User: Which surface of the target, a bacterial polyketide cyclase, does this antibody Fv cover?

Target: MKRYSVSKIIQASPEKIWRILTNIDDYPNWNPGVNKIEGSLKPGKKIKIFAKISPNRAFPAKVTTLEPCKKMIWTGGAPLKFMFKGERTFTLVPQENGITKFDMQEVFSGVMSPLIPIPDLTPSFQEFAEALKVKAEA

Starting Fv: VH: EVQLVQSGAEVKKPGSSVKVSCKASGGSFSKSYISWVRQAPGQGLEWMGAILVILGIPNYAQKFQGRVTITADESTSTAYMELSSLRSEDTAVYYCARGLFFRAQLAYWGQGTLVTVSS VL: NFMLTQPHSVSESPGKTVTISCTRSSGSVLKYSVQWYQQRPGSAPTTVIYEDDDRSSGVPDRFSGSIDSSSNSASLTISGLKTEDEADYYCQSDDSSSASPIFGGGTKLTVL

Computed backbone of the complex, before any changes:
Amino acid sequence: MKRYSVSKIIQASPEKIWRILTNIDDYPNWNPGVNKIEGSLKPGKKIKIFAKISPNRAFPAKVTTLEPCKKMIWTGGAPLKFMFKGERTFTLVPQENGITKFDMQEVFSGVMSPLIPIPDLTPSFQEFAEALKVKAEA
Amino acid sequence: EVQLVQSGAEVKKPGSSVKVSCKASGGSFSKSYISWVRQAPGQGLEWMGAILVILGIPNYAQKFQGRVTITADESTSTAYMELSSLRSEDTAVYYCARGLFFRAQLAYWGQGTLVTVSS
Amino acid sequence: NFMLTQPHSVSESPGKTVTISCTRSSGSVLKYSVQWYQQRPGSAPTTVIYEDDDRSSGVPDRFSGSIDSSSNSASLTISGLKTEDEADYYCQSDDSSSASPIFGGGTKLTVL
Repeated sequence: MKRYSVSKIIQASPEKIWRILTNIDDYPNWNPGVNKIEGSLKPGKKIKIFAKISPNRAFPAKVTTLEPCKKMIWTGGAPLKFMFKGERTFTLVPQENGITKFDMQEVFSGVMSPLIPIPDLTPSFQEFAEALKVKAEA
Repeated sequence: EVQLVQSGAEVKKPGSSVKVSCKASGGSFSKSYISWVRQAPGQGLEWMGAILVILGIPNYAQKFQGRVTITADESTSTAYMELSSLRSEDTAVYYCARGLFFRAQLAYWGQGTLVTVSS
Repeated sequence: NFMLTQPHSVSESPGKTVTISCTRSSGSVLKYSVQWYQQRPGSAPTTVIYEDDDRSSGVPDRFSGSIDSSSNSASLTISGLKTEDEADYYCQSDDSSSASPIFGGGTKLTVL
């Protein structure tokens, strides 16, 4: 099991941050790590993430949780999830005075996970969170 | 293309064992996830277990734990399922099915092997 | 452990649309994939839908899959019914903790 996470304090409301996170068509305009996201960001619907780190391959995922202004989970990996699963969780926790704590976590699991070469995602996660902070605070 | 050919029908007495073979051709056998699914007459499909060939790791349904053994022989591209302590309730068609790595489906199914357990 | 419940049988006339349900007893259909298999009499099963709504190669687009979180169910919908669609249909799912795929009880589709 491998886990990557980032936390960022953002001086914006959970509602403003949520609008940015869920506007998948706009990701290329604010997120330097994402070329495009295709699909529908609704519970049970699928998306494809075209990341700069893997320019020749989309990452398919299913929206497995969507709690407005609170939590969103994208789940990918093999179709039989016990073999390989990647789960990205976005969490917004309101703080005082219009400040929000943003958390993003990716957990890789499953019996095949030791055979899958997963790069260190920490730099790309830090870049994601910083870009989101800049966008939300503008 | 991928094909799965199973061994022929068998008639067994209660208390004995049966070993069904599943020979794969086409594709990479070592990257296969080979499942075994049975179907009693007039009944639905029941997953028995599987083997991830590259790791040699079997996984069994709880109902069959202790009675089923699933193995694979890479040199012959053949998977095996052995079911012991046979009862009349084990009369069924036994299927092998191959899962494609990173695909949702059991995309390729063998033709089935009828095992009849009669006293 | 969970169960998948399907109707025992459904029937409809050629050219019409039928929907076969598959209700999951525990764990959310949002979190786990649902597959659909077709089995004609005397034949091995074939996969028609995987990952909730993706069609297998060669499966016509009149076959579609969906999930519904409020009822915790999956559905297979067949429009423009043809007599060759007469078969048994099984849904299948898993959970990430058990590593044990579970099939529904199956639904016999009759095309009148």

Model: It covers a largely hydrophobic loop surface, including target P79, L80, F82, M83 and M112, and strands carrying target K46 and K62. The heavy chain lies over the hydrophobic part, while the light chain also reaches the lysines. Numbering is sequential along each chain rather than by an antibody scheme. All structures and binding outcomes here are model predictions, so experiments might show something different.

User: Heavy-chain L100, in CDR-H3, has no lasting contact with the target. Is the L100M variant expected to keep, gain or lose binding?

Model: It is expected to keep it. Methionine makes no lasting contact either, so exchanging these hydrophobic side chains probably matters little to the interface. The starting design remains the template, meaning the best design so far, on which each variant is built.

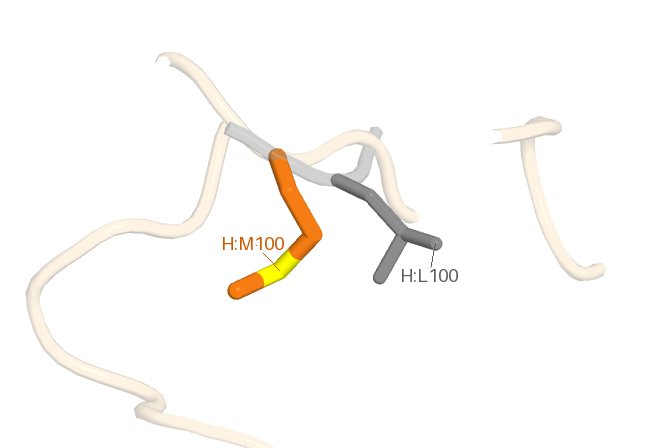
Heavy-chain L100M, with the old side chain gray and the new one orange; target residues, blue in other close-ups, are too distant to appear. The close-ups each come from a single predicted structure, whose polar contacts are dashed; the description keeps to bonds found in a majority of the models.

User: Light-chain D53, in CDR-L2, forms a salt bridge with target K46. Should I worry that D53Y might wreck binding?

Model: Yes, binding is predicted to worsen sharply. The variant has no reliable bound structure to inspect, but a bulky, neutral ring probably cannot replace a carboxylate beside that lysine. The template keeps aspartate.

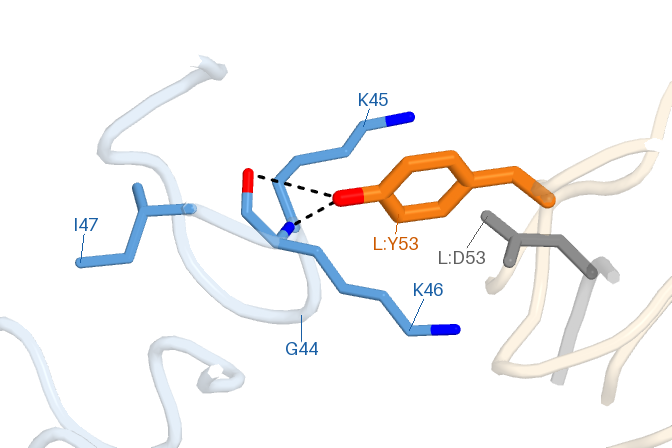
Light-chain D53Y beside target G44, K45, K46 and I47.

User: Light-chain A99, in CDR-L3, rests against target F82. Does A99R compromise binding relative to the template?

Model: No, it is a predicted improvement and becomes the template. Arginine only grazes target F82 and V111, so its contacts do not explain the gain.

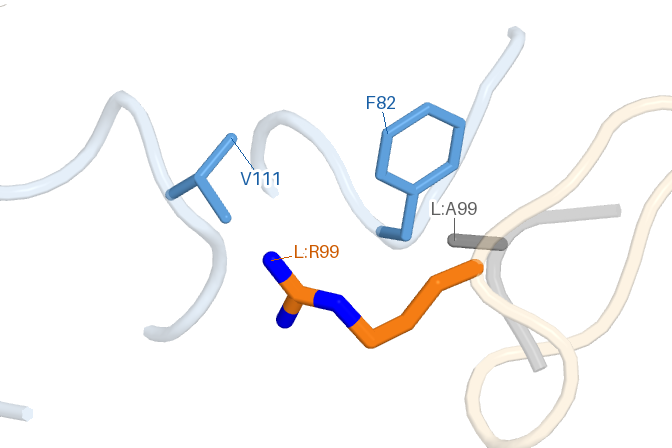
Light-chain A99R with target F82 and V111.

User: Returning to light-chain D53 and its salt bridge with target K46, does D53E represent an improvement?

Model: No, it is a computed regression, and aspartate stays. Glutamate retains the charge but only brushes target K45 and K46. Its extra methylene probably moves the carboxylate out of position, suggesting that length matters here as well as charge.

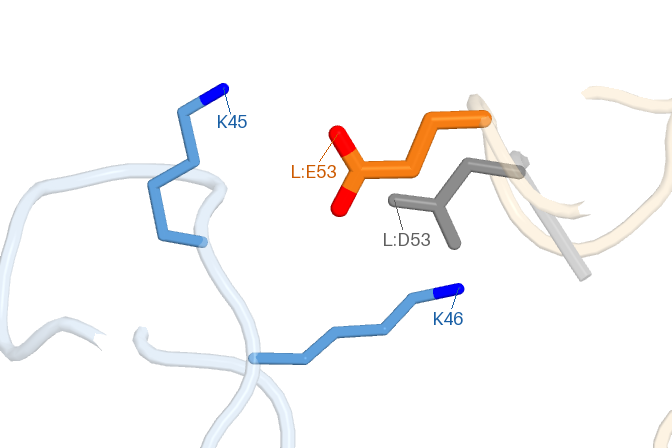
Light-chain D53E with target K45 and K46.

User: In the template, heavy-chain F101 of CDR-H3 lies against target M112 and I116. Does the F101L variant outperform it?

Model: No, they are predicted to perform alike, so the template stands. Leucine holds target M112 but loses I116. Elsewhere, light-chain S96 gains a hydrogen bond to target K85, and light-chain E51 loses its salt bridge with target K81. These changes may offset one another, or the ring may contribute little.

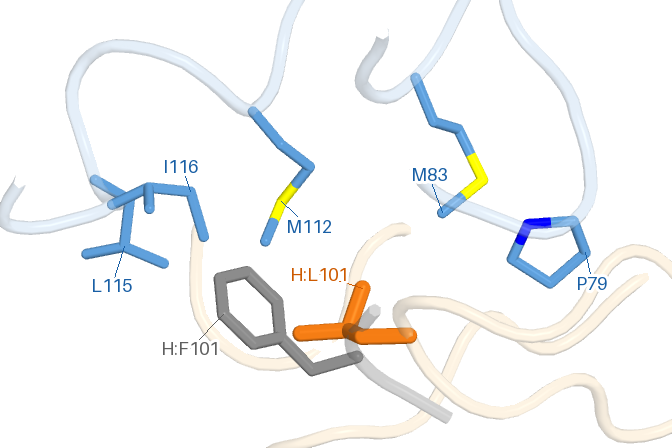
Heavy-chain F101L among target P79, M83, M112, L115 and I116.

User: Light-chain Q35, in CDR-L1, just reaches target P79 and L80. Which way does affinity move with Q35Y?

Model: Predicted affinity moves steeply downward, and the mutation is dropped. No dependable binding arrangement emerges. One possibility is that the rigid ring crowds the space this target loop needs.

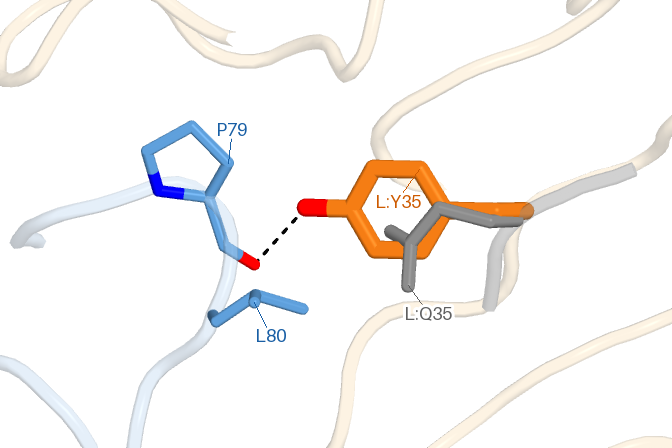
Light-chain Q35Y near target P79 and L80.

User: Heavy-chain A104, in CDR-H3, currently contacts target M83. Is A104P likely to keep, gain or lose binding?

Model: It is predicted to gain binding and becomes the template. Proline nestles against target A78, M83 and M112, and its backbone hydrogen-bonds to that of target L80. Heavy-chain Q105 gains contact with target P79, and light-chain Y32 with target K81, although light-chain V29 loses its backbone hydrogen bond to target K62. Proline may restrict CDR-H3 to a shape that suits the hydrophobic patch.

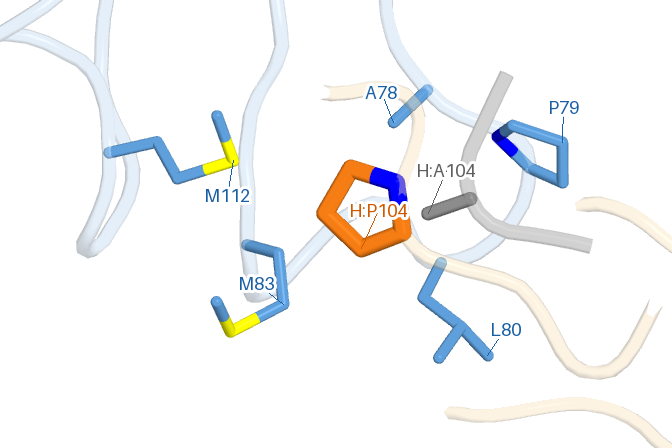
Heavy-chain A104P with target A78, P79, L80, M83 and M112.

User: Consider heavy-chain R103L with light-chain L30I+D53E+D94R. Heavy-chain R103 touches target P79. Light-chain L30 contacts target P43 and T64 and has a backbone hydrogen bond to K62, while light-chain D53 pairs with target K46. Light-chain D94 touches target L80 and F82 and hydrogen-bonds to the backbone of K81 and F82. Does this combination compromise binding?

Model: Yes, it severely compromises predicted binding and is discarded. No trustworthy complex emerges. Light-chain D53E is already unfavorable alone, and light-chain D94R probably removes acceptors for the target backbone, but the blame cannot be assigned to one mutation.

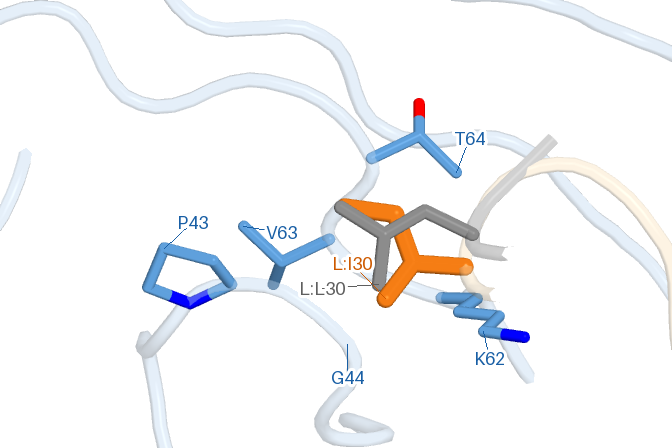
Light-chain L30I with target P43, G44, K62, V63 and T64.

User: Heavy-chain F102 now has no stable target contact, and light-chain S96 only skims target F82 and K85. Is heavy-chain F102L with light-chain S96T an improvement?

Model: Yes, modelled binding improves, and both mutations enter the template. Leucine settles against target F84 and I116, and threonine against target F82, while heavy-chain P104 loses its hydrogen bond to target L80. Better hydrophobic packing may outweigh that loss, though either mutation could be responsible.

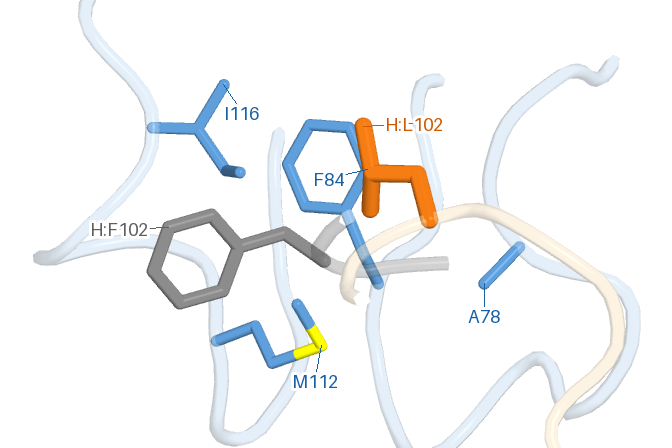
Heavy-chain F102L with target A78, F84, M112 and I116.

User: Take heavy-chain G99L with light-chain Y32N+D94E+P101L. The glycine has no persistent contact, and the tyrosine touches target K81 and makes a backbone hydrogen bond to target K62. The aspartate and proline both contact target L80 and F82, and the aspartate also bonds to the backbone of target K81 and F82. Does this variant outperform the template?

Model: Yes, it is predicted to, and all four mutations carry forward. Heavy-chain L99 reaches target L80, while light-chain E94 preserves the aspartate's contacts and adds packing against target K81. Light-chain N32 and L101 make only glancing contacts. Nearby heavy-chain residues gain contacts with target F82, M83 and V111, while some of the binder's contacts with target P79 and I116 disappear. A closer fit around the loop bearing target L80 is a plausible reason, but the individual contributions are not separated.

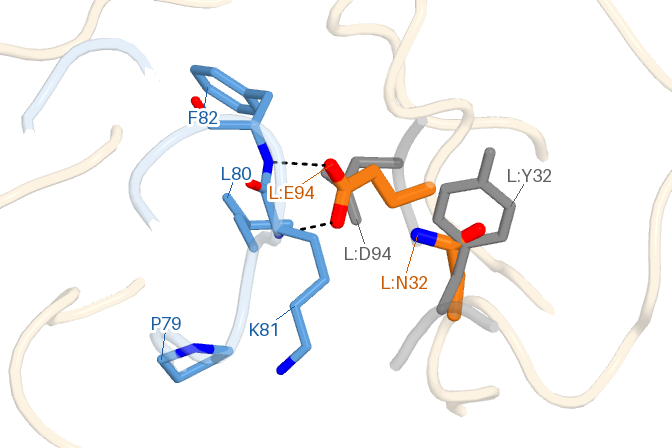
Light-chain Y32N+D94E with target P79, L80, K81 and F82.

User: Heavy-chain F101 now rests on target M83 and M112, and heavy-chain R103 grazes target P79. Light-chain V29 has no lasting contact, and light-chain R99 lies against target F82. Where does affinity go with heavy-chain F101A+R103I and light-chain V29I+R99E?

Model: Computed affinity stays about level, so the template is unchanged. Heavy-chain A101 and I103 only brush target P79, light-chain I29 still lacks a steady contact, and light-chain E99 keeps touching target F82. This suggests that the lost ring is dispensable and the charge reversal tolerable, although compensation among the mutations is possible.

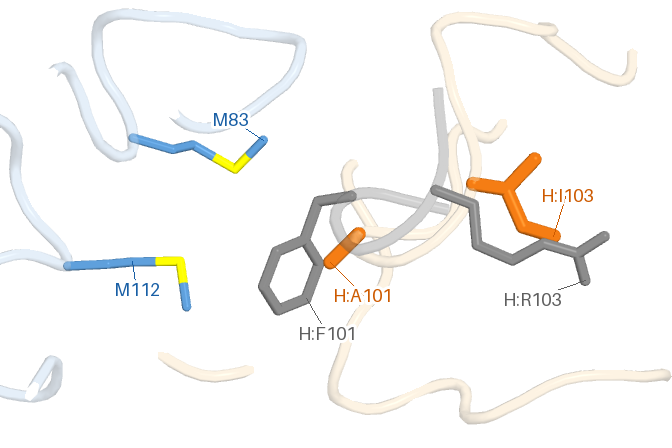
Heavy-chain F101A+R103I with target M83 and M112.

User: Heavy-chain Y33 contacts target L80, F82 and M83, and heavy-chain I54 contacts target M112. Heavy-chain R103 skims target P79, and light-chain L101 skims target L80. Should I be worried about heavy-chain Y33W+I54V+R103F with light-chain L101W?

Model: Yes, binding is predicted to weaken, so none is kept. Heavy-chain W33 retains target L80 and F82 but loses M83. The other mutated positions keep similar contacts, and heavy-chain Q105 gains a hydrogen bond to the backbone of target P79. The large rings seem to add bulk without useful packing, though no single cause is isolated.

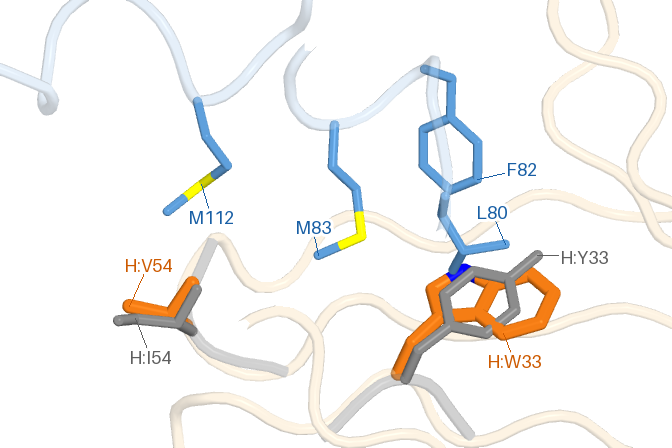
Heavy-chain Y33W+I54V with target L80, F82, M83 and M112.

User: Light-chain E94 lies along target L80, K81 and F82, hydrogen-bonding to the backbone of the latter two. Does reverting it with E94D compromise binding?

Model: Yes, predicted binding suffers, and glutamate stays. Aspartate touches only target L80 and loses the hydrogen bonds, despite new contacts elsewhere with target P79, L115 and I116. Because aspartate makes those bonds in earlier templates, the need for a longer side chain probably depends on the surrounding mutations.

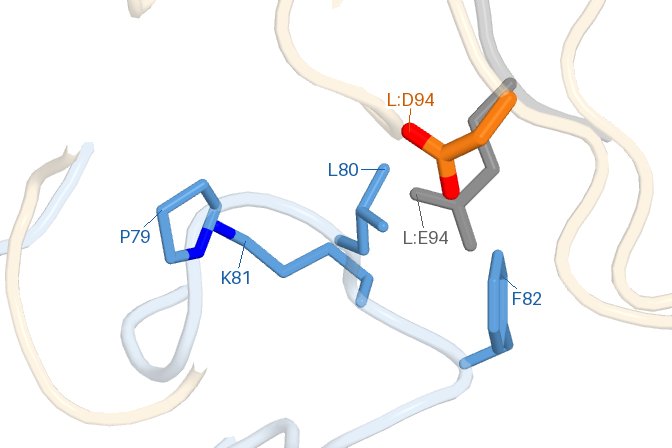
Light-chain E94D with target P79, L80, K81 and F82.

User: What about heavy-chain Y33L+F101K with light-chain L30N+R99F? The two heavy-chain rings together cover target L80, F82, M83 and M112. Light-chain L30 contacts target P43, G44 and T64, with a backbone hydrogen bond to K62, and light-chain R99 touches target F82. Is this an improvement?

Model: No, it is a large predicted regression, and the template holds. The complex cannot be modelled with confidence. Placing lysine and asparagine at hydrophobic contacts while shrinking the tyrosine may weaken both parts of the interface at once.

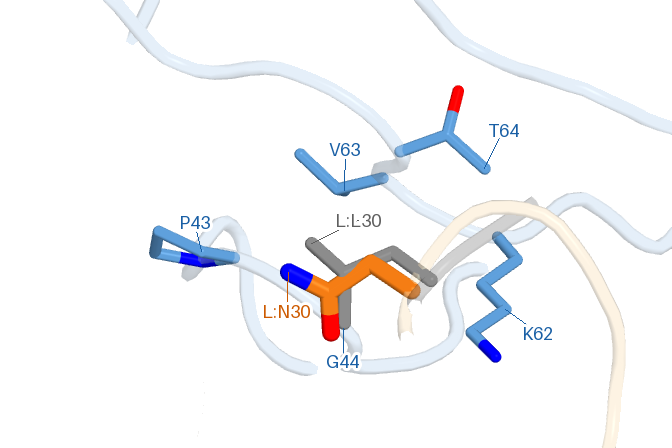
Light-chain L30N with target P43, G44, K62, V63 and T64.

User: Heavy-chain F101 contacts target M83 and M112, light-chain T96 contacts target K81 and F82, and light-chain R99 also meets target F82. Does heavy-chain F101L with light-chain T96D+R99M outperform the template?

Model: No, it is predicted to underperform and is set aside. Leucine keeps only target M83, and heavy-chain L55 loses target V111. Aspartate and methionine both touch target F82, with aspartate bonding to its backbone but leaving target K81. The lost packing may outweigh the new bond. Since heavy-chain F101L alone is neutral in an earlier template, it cannot simply take the blame.

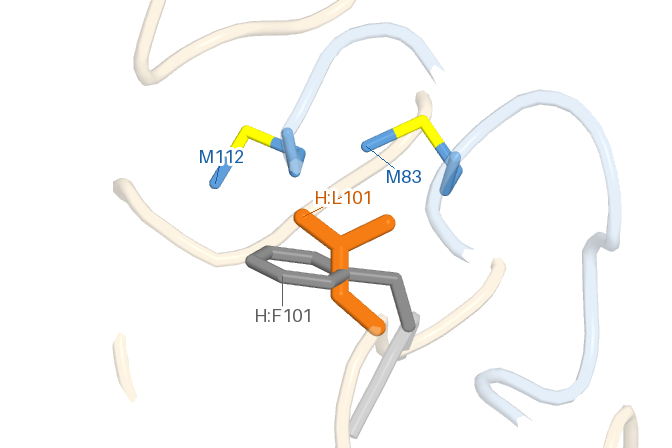
Heavy-chain F101L with target M83 and M112.

User: Light-chain K31 grazes target K81, light-chain S33 brushes target K62 and P79, and light-chain D54 forms a salt bridge with target K46. Which direction does affinity move with light-chain K31D+S33N+D54K?

Model: Upward in the predictions, making this the template. Light-chain N33 hydrogen-bonds to the backbone of target P79, and light-chain D31 lightly touches target T64 and K81. Light-chain K54 replaces a salt bridge with a like charge near target K46, which does not explain a gain. The new hydrogen bond and a more compatible charge near target K81 may outweigh that repulsion, but none of the mutations is assessed alone.

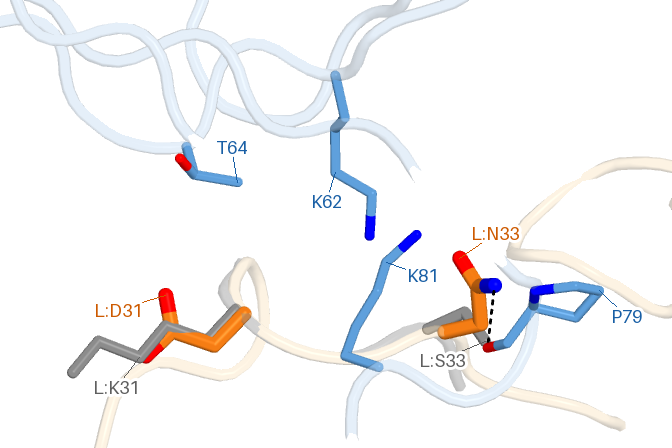
Light-chain K31D+S33N with target K62, T64, P79 and K81.

User: Which design is best overall?

Model: This template, which is predicted to bind far better than the start and has a confidently modelled interface. It carries heavy-chain G99L+F102L+A104P and light-chain K31D+Y32N+S33N+D54K+D94E+S96T+A99R+P101L.

Final Fv: VH: EVQLVQSGAEVKKPGSSVKVSCKASGGSFSKSYISWVRQAPGQGLEWMGAILVILGIPNYAQKFQGRVTITADESTSTAYMELSSLRSEDTAVYYCARLLFLRPQLAYWGQGTLVTVSS VL: NFMLTQPHSVSESPGKTVTISCTRSSGSVLDNNVQWYQQRPGSAPTTVIYEDDKRSSGVPDRFSGSIDSSSNSASLTISGLKTEDEADYYCQSEDTSSRSLIFGGGTKLTVL

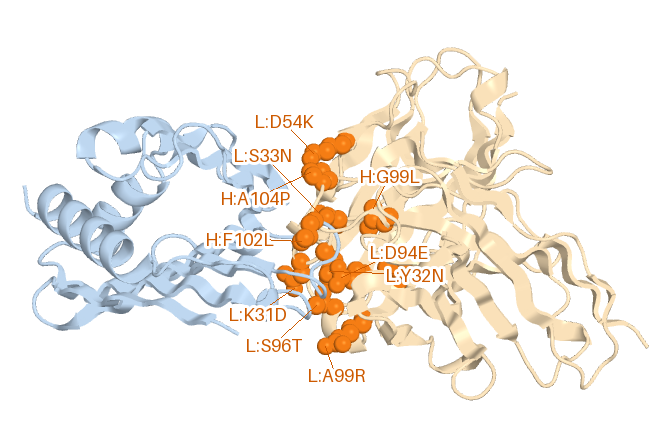
The whole final complex, with the target pale blue, the binder pale orange and side chains that differ from the start as orange spheres.

User: What does this target want from a binder?

Model: The predictions favor hydrophobic coverage of target L80, F82, M83, V111 and M112, supplied by heavy-chain Y33, L52, I54, L55, L99 and F101, although that last ring appears replaceable. Light-chain T96 and R99 add packing around target F82. Proline is favored at heavy-chain 104, perhaps for loop shape, since its early contacts do not persist.

They also favor precisely placed polar groups: a short aspartate at light-chain 53 for target K46 and, in the final setting, a longer glutamate at light-chain 94 for the backbone of target K81 and F82. The best design also sets light-chain N33 against the backbone of target P79, light-chain D52 against target K62, and hydrophobic light-chain L30 against target P43 and T64. Not every salt bridge is required, as light-chain 54 shows.

The predictions argue against tyrosine at light-chain 35 and against tyrosine or glutamate at light-chain 53. With less certainty, because the mutations come in groups, they also discourage a positive charge at light-chain 94 or heavy-chain 101, and replacing heavy-chain Y33 or light-chain L30.